# Substitutions in a nanobody against a RusA family endodeoxyribonuclease

Target, a bacterial RusA family crossover junction endodeoxyribonuclease: MIWTDHSVIRGPMGGVLYPVCPVPAPRQVRSDKWKPRPMVQKYRAFRDHIRLLKPRVENGAEIIFYLPMPKSWSKKKKSEMDGQPHRQTPDLDNLAKSFLDSVFDSDAHFSALCLEKYWAKQGGIEVVNEQG

Starting nanobody, numbered sequentially along the chain: QVQLQESGGGLVQAGGSLRLSCAASGTDISKIGMGWYRQAPGKQREWVAGISKLGNTSYADFVKGRFTISRDNAKNTVFLQMNSLKPEDTAVYYCNRISPFSTDSDGPWGKGTQVTVSS

A model of the two together, with the target as the first chain:
Amino acid sequence: MIWTDHSVIRGPMGGVLYPVCPVPAPRQVRSDKWKPRPMVQKYRAFRDHIRLLKPRVENGAEIIFYLPMPKSWSKKKKSEMDGQPHRQTPDLDNLAKSFLDSVFDSDAHFSALCLEKYWAKQGGIEVVNEQG
Amino acid sequence: QVQLQESGGGLVQAGGSLRLSCAASGTDISKIGMGWYRQAPGKQREWVAGISKLGNTSYADFVKGRFTISRDNAKNTVFLQMNSLKPEDTAVYYCNRISPFSTDSDGPWGKGTQVTVSS
Repeated sequence: MIWTDHSVIRGPMGGVLYPVCPVPAPRQVRSDKWKPRPMVQKYRAFRDHIRLLKPRVENGAEIIFYLPMPKSWSKKKKSEMDGQPHRQTPDLDNLAKSFLDSVFDSDAHFSALCLEKYWAKQGGIEVVNEQG
Repeated sequence: QVQLQESGGGLVQAGGSLRLSCAASGTDISKIGMGWYRQAPGKQREWVAGISKLGNTSYADFVKGRFTISRDNAKNTVFLQMNSLKPEDTAVYYCNRISPFSTDSDGPWGKGTQVTVSS
């Protein structure tokens, strides 16, 4: 399940899996336009990467965020937590805002979305569009 | 400690059906996504089907509507209904949590359940 080119890779929920670490949307302040803080720089790099990938996100999609487990965790802890719900910061709504703002450049209007986040060995974002 | 016990496999003729079960302990499957995987001799383990925490299901292209994943949260058990079985479905079947970047060497894995489809 490793990207080798721009081919579509199916994730474990049947969606398109993007091997990009989720980044939450930061609150930008006026000084960021002159010397952006590291978190703003990280967000902008993430946004540029998402725009290069051009993910397709339809109304009613399920978006699954895979968050990398801390390097400080033991091998046993990582084995236990891999695939478990991620219940810490970054907040799920901030991850969704960051991703959707990156995909659409402007406000996107959805009547329905499903959002989940899980611990994983690597960062990733899986988008499951409704099957017709 | 997470433990997974797959069962329900067996020998069946092509066109037949089997229902696999996966009893889990040490983890609450109602709070995570679960999936079925399979491994034929000499091949890498491959994803077959998944069910999200919210109940959304997904399937590999090679099942083409023949398999149905489900779960019973009260029994902490995941199922795979397999219909219209083909010889190429012969493999050991495993369940596990969703982990898109984990390798075959990463646990925990159960022993699996053998499915053999004769022509």

All structures and binding outcomes here are computed predictions, and none has been measured.

## K31E+Y59W

What do K31E in the binder's CDR1 and Y59W in CDR2 do to the starting design?

Result: Predicted affinity rises sharply, and this mutant becomes the running best. K31 sat near the target's R87, positive against positive, whereas E31 forms a salt bridge with it. Position 59 only grazes target R10 with either ring. Charge reversal is the likelier explanation, though neither substitution is tested alone.

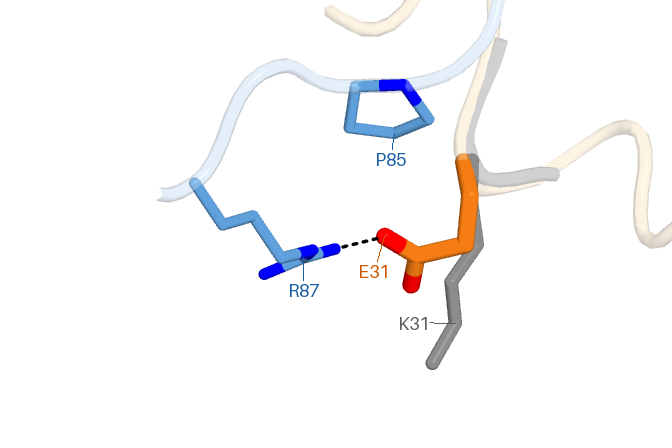
K31E beside target P85 and R87, with the old side chain gray, the new one orange and target residues blue. In every panel, a dashed line is a polar contact in that particular model; the text goes by what most predictions agree on, which may be fewer bonds.

## R97G+P100I

How does the running best respond to R97G+P100I in CDR3?

Result: The mutant is a poorer predicted binder and is set aside. Glycine gives up R97's packing on target D82 and its hydrogen bond to that residue's backbone. I100 keeps proline's contact with target Y66 but trades P12 for L17, while binder F101 loses L17 and G123. Both substitutions alter backbone flexibility, so either could be responsible.

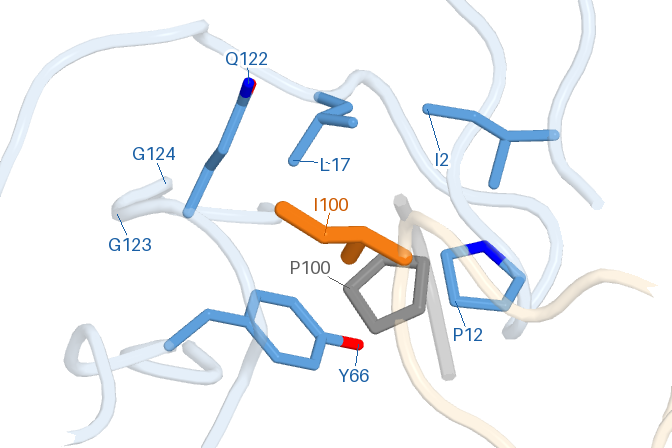
P100I with target P12, L17 and Y66.

## I98L+F101Y

What follows from I98L+F101Y, also in CDR3?

Result: This is expected to be a much stronger binder, and it becomes the running best. L98 rests on target P12 and M13, as isoleucine did. Y101 keeps the ring against target L17, Q122 and G123, exchanges G124 for P19, and adds a hydrogen bond to the G123 backbone. That bond plausibly anchors the loop, although L98 may contribute too.

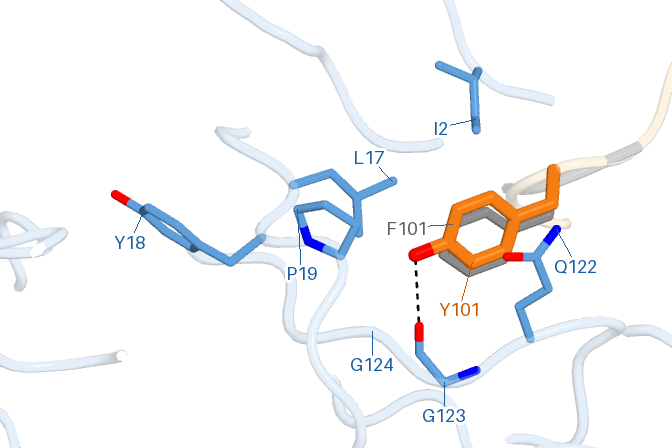
F101Y with target L17, P19, Q122 and G123.

## S99Q

What does a longer polar side chain, S99Q, do in CDR3?

Result: Predicted affinity holds about level, so S99 stays. Glutamine preserves serine's hydrogen bond to target D82 and adds packing there, but binder R97 loses its salt bridge to the same aspartate. Gain and loss may cancel.

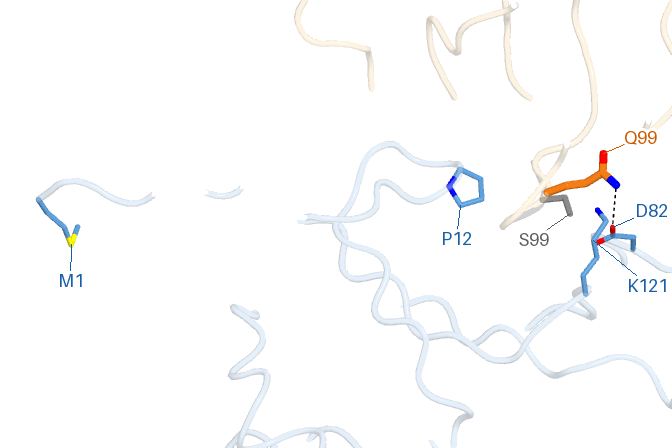
S99Q with target D82 and K121.

## L54A+N56R

How does CDR2 take L54A+N56R?

Result: The mutant is a comparable predicted binder and is not kept. A54 replaces leucine's packing on target C114 and E116 with a hydrogen bond from its own backbone to E116. N56 simply leaned on target E62; arginine forms a salt bridge with it, bonds to the G60 backbone and reaches M13 and V128. These additions bring no evident net benefit.

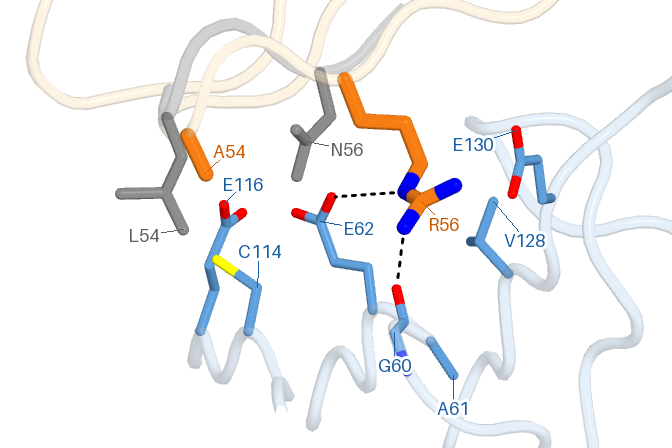
L54A+N56R with target G60, E62, C114, E116 and V128.

## Y101T

What happens when Y101T puts a small hydroxyl-bearing residue in CDR3?

Result: Predicted affinity falls, and tyrosine stays. Threonine hydrogen-bonds to target D82 and touches K121, but abandons the ring's contacts with L17, P19, Q122 and G123, including the backbone hydrogen bond. A hydroxyl apparently needs the ring's reach and surface to serve this site.

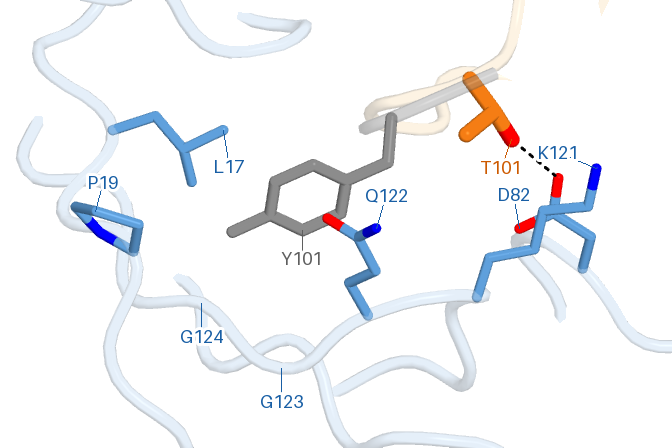
Y101T with target L17, P19, D82, K121 and G123.

## S102T

Does the extra methyl group of S102T matter in CDR3?

Result: Predicted affinity is essentially unchanged, and S102 is retained. Serine hydrogen-bonds to target D82, while threonine only brushes D82 and K121. That bond seems dispensable, perhaps because other CDR3 residues also engage D82.

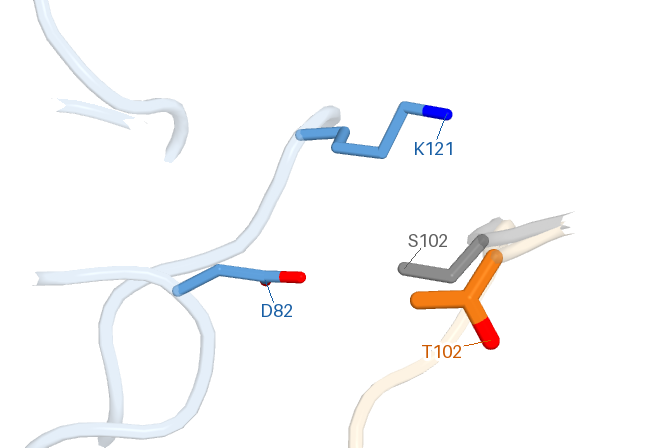
S102T with target D82 and K121.

## Y101F+D106L

Where does Y101F+D106L in CDR3 leave the design?

Result: It is expected to be a much weaker binder, so the running best stands. F101 still lies against target L17, Q122 and G123 but has no hydroxyl for the backbone bond. L106 touches target D82 in place of aspartate's salt bridge with K121. The binder also shifts on the target, and its framework W47 loses a hydrogen bond to the target's P12 backbone. Either substitution could drive the decline.

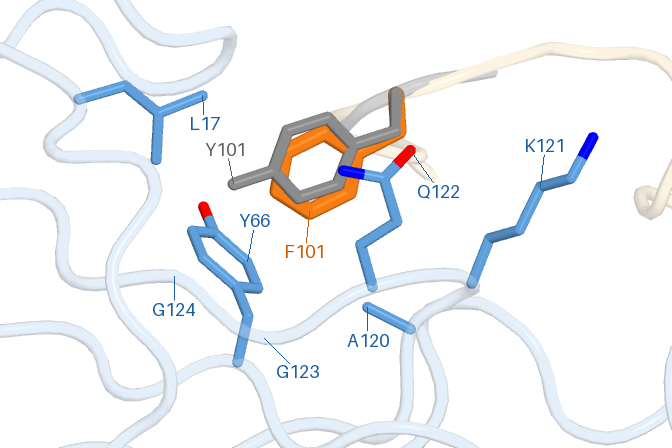
Y101F with target L17, A120, Q122 and G123.

## T27L+Y101F

And what if Y101F is paired with T27L in CDR1?

Result: Predicted affinity drops steeply, and the mutant is discarded. Position 27 hardly reaches target Q84 as either residue. F101 again loses the G123 hydrogen bond and the P19 contact, and binder R97 loses its salt bridge to target D82. Large declines with different partners point to the tyrosine hydroxyl, although Y101F is never tested alone.

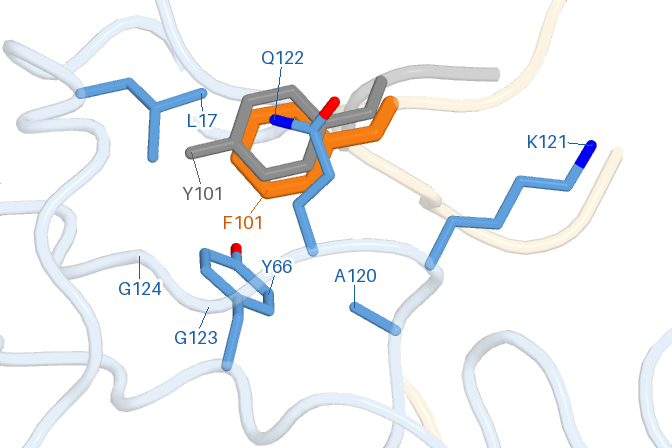
Y101F with target L17, Q122, G123 and G124.

## L54A

What does L54A do by itself in CDR2?

Result: The mutant is neither a better nor a poorer predicted binder, and L54 remains. Packing on target C114 and E116 again gives way to a bond between the binder's backbone and E116. Leucine's bulk appears optional here.

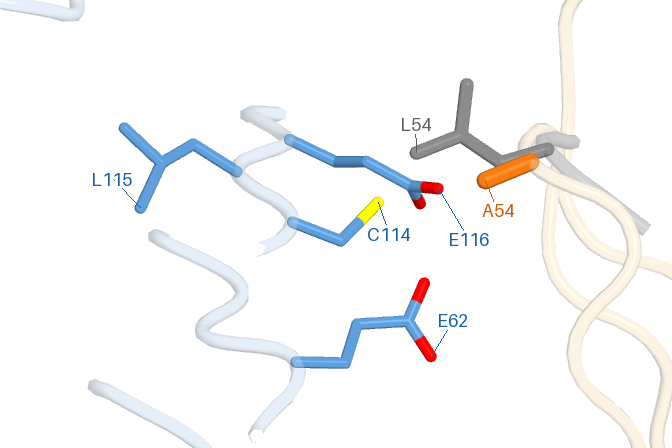
L54A with target C114 and E116.

## W59Y+S99I

What comes of W59Y in CDR2 together with S99I in CDR3?

Result: Predicted affinity barely moves, and neither is adopted. W59 by now packs on target Q131 and bonds to it through the binder's backbone, whereas Y59 has no lasting contact. I99 swaps serine's hydrogen bond to target D82 for packing, and binder R97 loses its salt bridge there. None of these interactions looks essential in this combination.

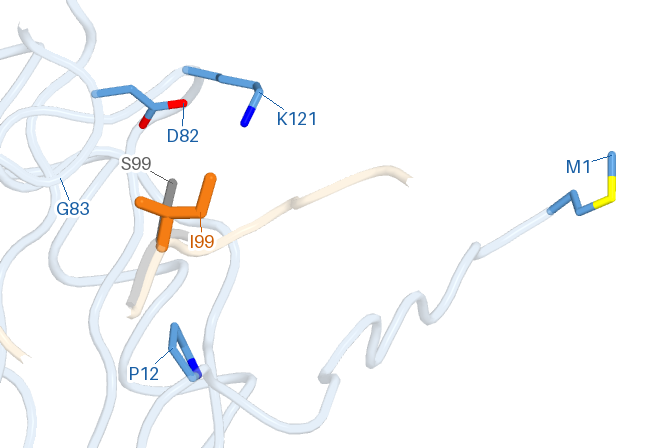
S99I with target P12, D82 and K121.

## P100A+D106I

How does CDR3 fare with P100A+D106I?

Result: This is a poorer predicted binder, leaving the running best in place. Alanine keeps proline's contacts with target P12 and Y66 but loses A120. I106 lies against target D82 and cannot replace aspartate's salt bridge with K121. Binder S105 gains hydrogen bonds to target S79 and D82, while R97 loses its salt bridge. A looser loop or the missing charge at 106 could explain the outcome.

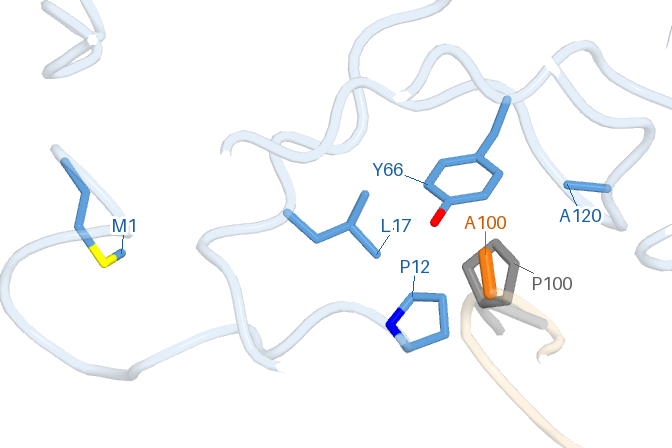
P100A with target P12, Y66 and A120.

## K53V+W59Y

What is the effect of K53V+W59Y in CDR2?

Result: The mutant is expected to be a weaker binder and is dropped. Valine removes K53's positive charge near target R87 but scarcely meets E116 and Y118. Y59 trades the target's Q131 for a bond from its own backbone to R10. Binder W47 also loses its hold on target P12, M13 and G14, which may outweigh any relief of repulsion.

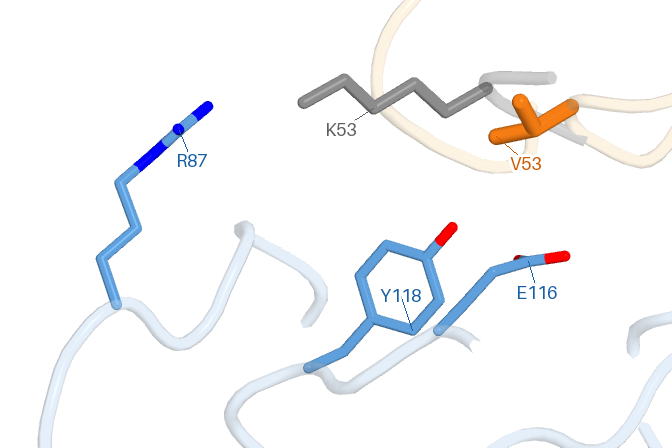
K53V with target R87, E116 and Y118.

## G33R

What happens when G33R gives this CDR1 position a side chain?

Result: Predicted affinity stays about the same, so arginine is not kept. Glycine only skimmed target Y118. R33 packs on Y66 and Y118, hydrogen-bonds to Y66 and forms a salt bridge with E126. However, binder S52 loses target M13 and E62, and binder L54 loses E116. Those losses, or the cost of partly burying a charge, may offset the gains.

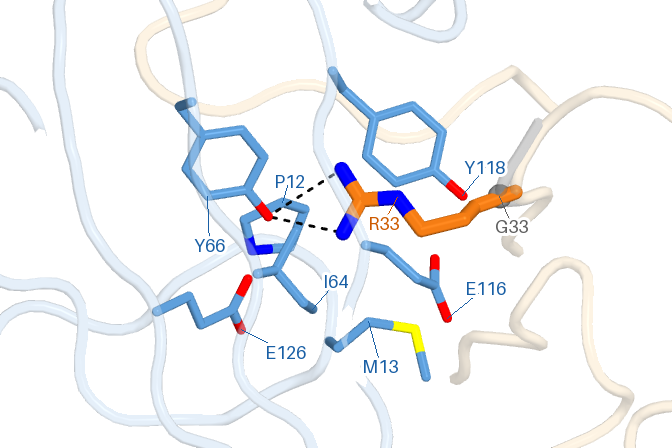
G33R with target Y66, Y118 and E126.

## G33L

How does leucine, G33L, compare at the same position?

Result: Predicted affinity rises, making this mutant the running best. Where glycine left room, L33 settles against target M13, Y66 and Y118. Binder S52 and the K53 backbone gain hydrogen bonds to target E116, although S52 and L98 lose contact with M13. Since arginine gave no gain, this methionine and tyrosine surface seems to prefer a compact nonpolar partner.

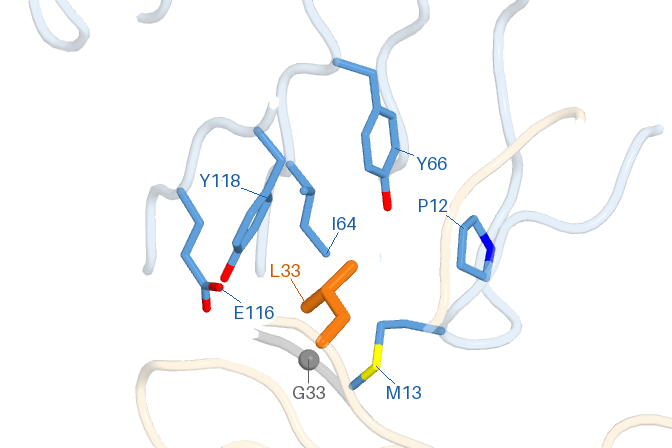
G33L with target M13, Y66 and Y118.

## N56W+S99T

What do N56W in CDR2 and S99T in CDR3 do together?

Result: The mutant is expected to bind about as well, and the running best is unchanged. Tryptophan spreads beyond target E62 onto G60, A61, C114, V128 and E130. T99 packs on target D82 without serine's hydrogen bond, and binder R97 loses its bonds to D82 while gaining one to the target's S79 backbone. The broader contact may merely balance these losses.

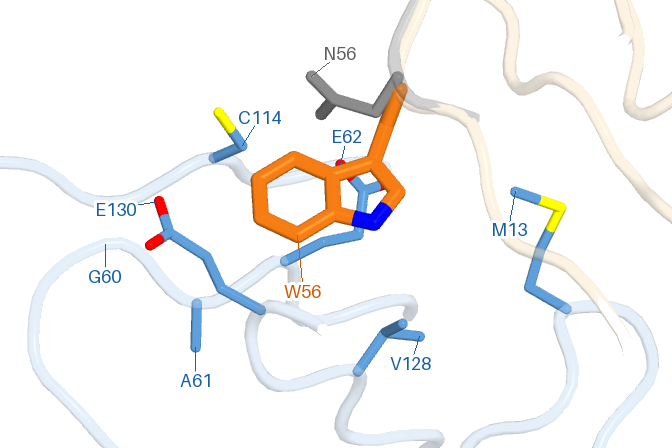
N56W with target G60, E62, C114, V128 and E130.

## I51L

Does side-chain branching matter for I51L in CDR2?

Result: Predicted affinity shows no real change, and I51 stays. Both isomers make only glancing contact with target M13, so the interface probably has little way to distinguish them.

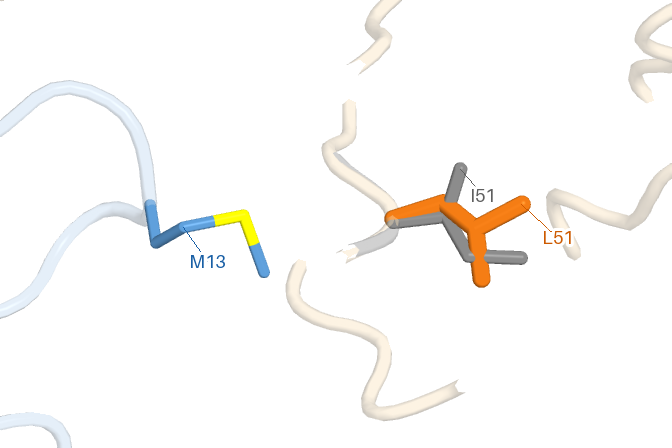
I51L with target M13.

## The overall best design

The overall best carries K31E+G33L+Y59W+I98L+F101Y. It is a far better predicted binder than the starting design, and its interface is modelled with confidence.

Final sequence: QVQLQESGGGLVQAGGSLRLSCAASGTDISEILMGWYRQAPGKQREWVAGISKLGNTSWADFVKGRFTISRDNAKNTVFLQMNSLKPEDTAVYYCNRLSPYSTDSDGPWGKGTQVTVSS

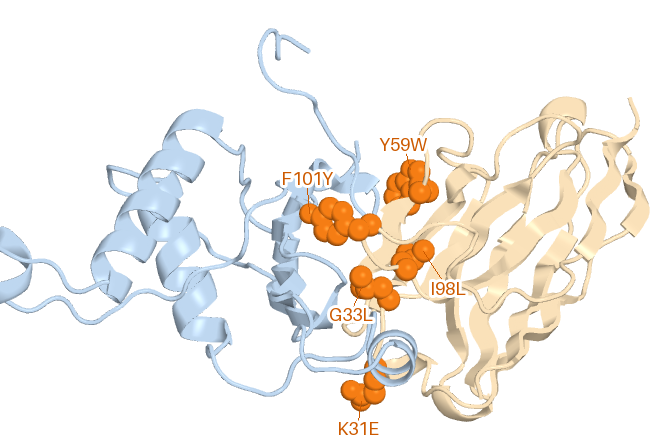
The whole final complex, with the target pale blue, the binder pale orange and side chains that differ from the start as orange spheres.

## What this target wants from a binder

The predictions favor tyrosine at binder position 101, with its ring against target L17 and Q122 and a hydrogen bond to the G123 backbone. They favor leucine at 33, filling the space beside target M13, Y66 and Y118. An acidic residue at 31, facing target R87, also appears useful, though that evidence comes from a paired substitution.

Around these, the favored design keeps binder W47, L98 and P100 on the target's P12–G14 stretch, R97 at target D82, and D106 paired with target K121. Their individual contributions are unresolved. Binder positions 51, 54, 56, 99 and 102 seem tolerant of the substitutions tried, and added contacts at 56 or 99 bring no predicted gain.

The predictions argue against threonine or phenylalanine at 101, and probably against lysine at 31. They also suggest caution in replacing R97, P100 or K53, or making 106 hydrophobic, since every paired mutant that does so is a poorer predicted binder.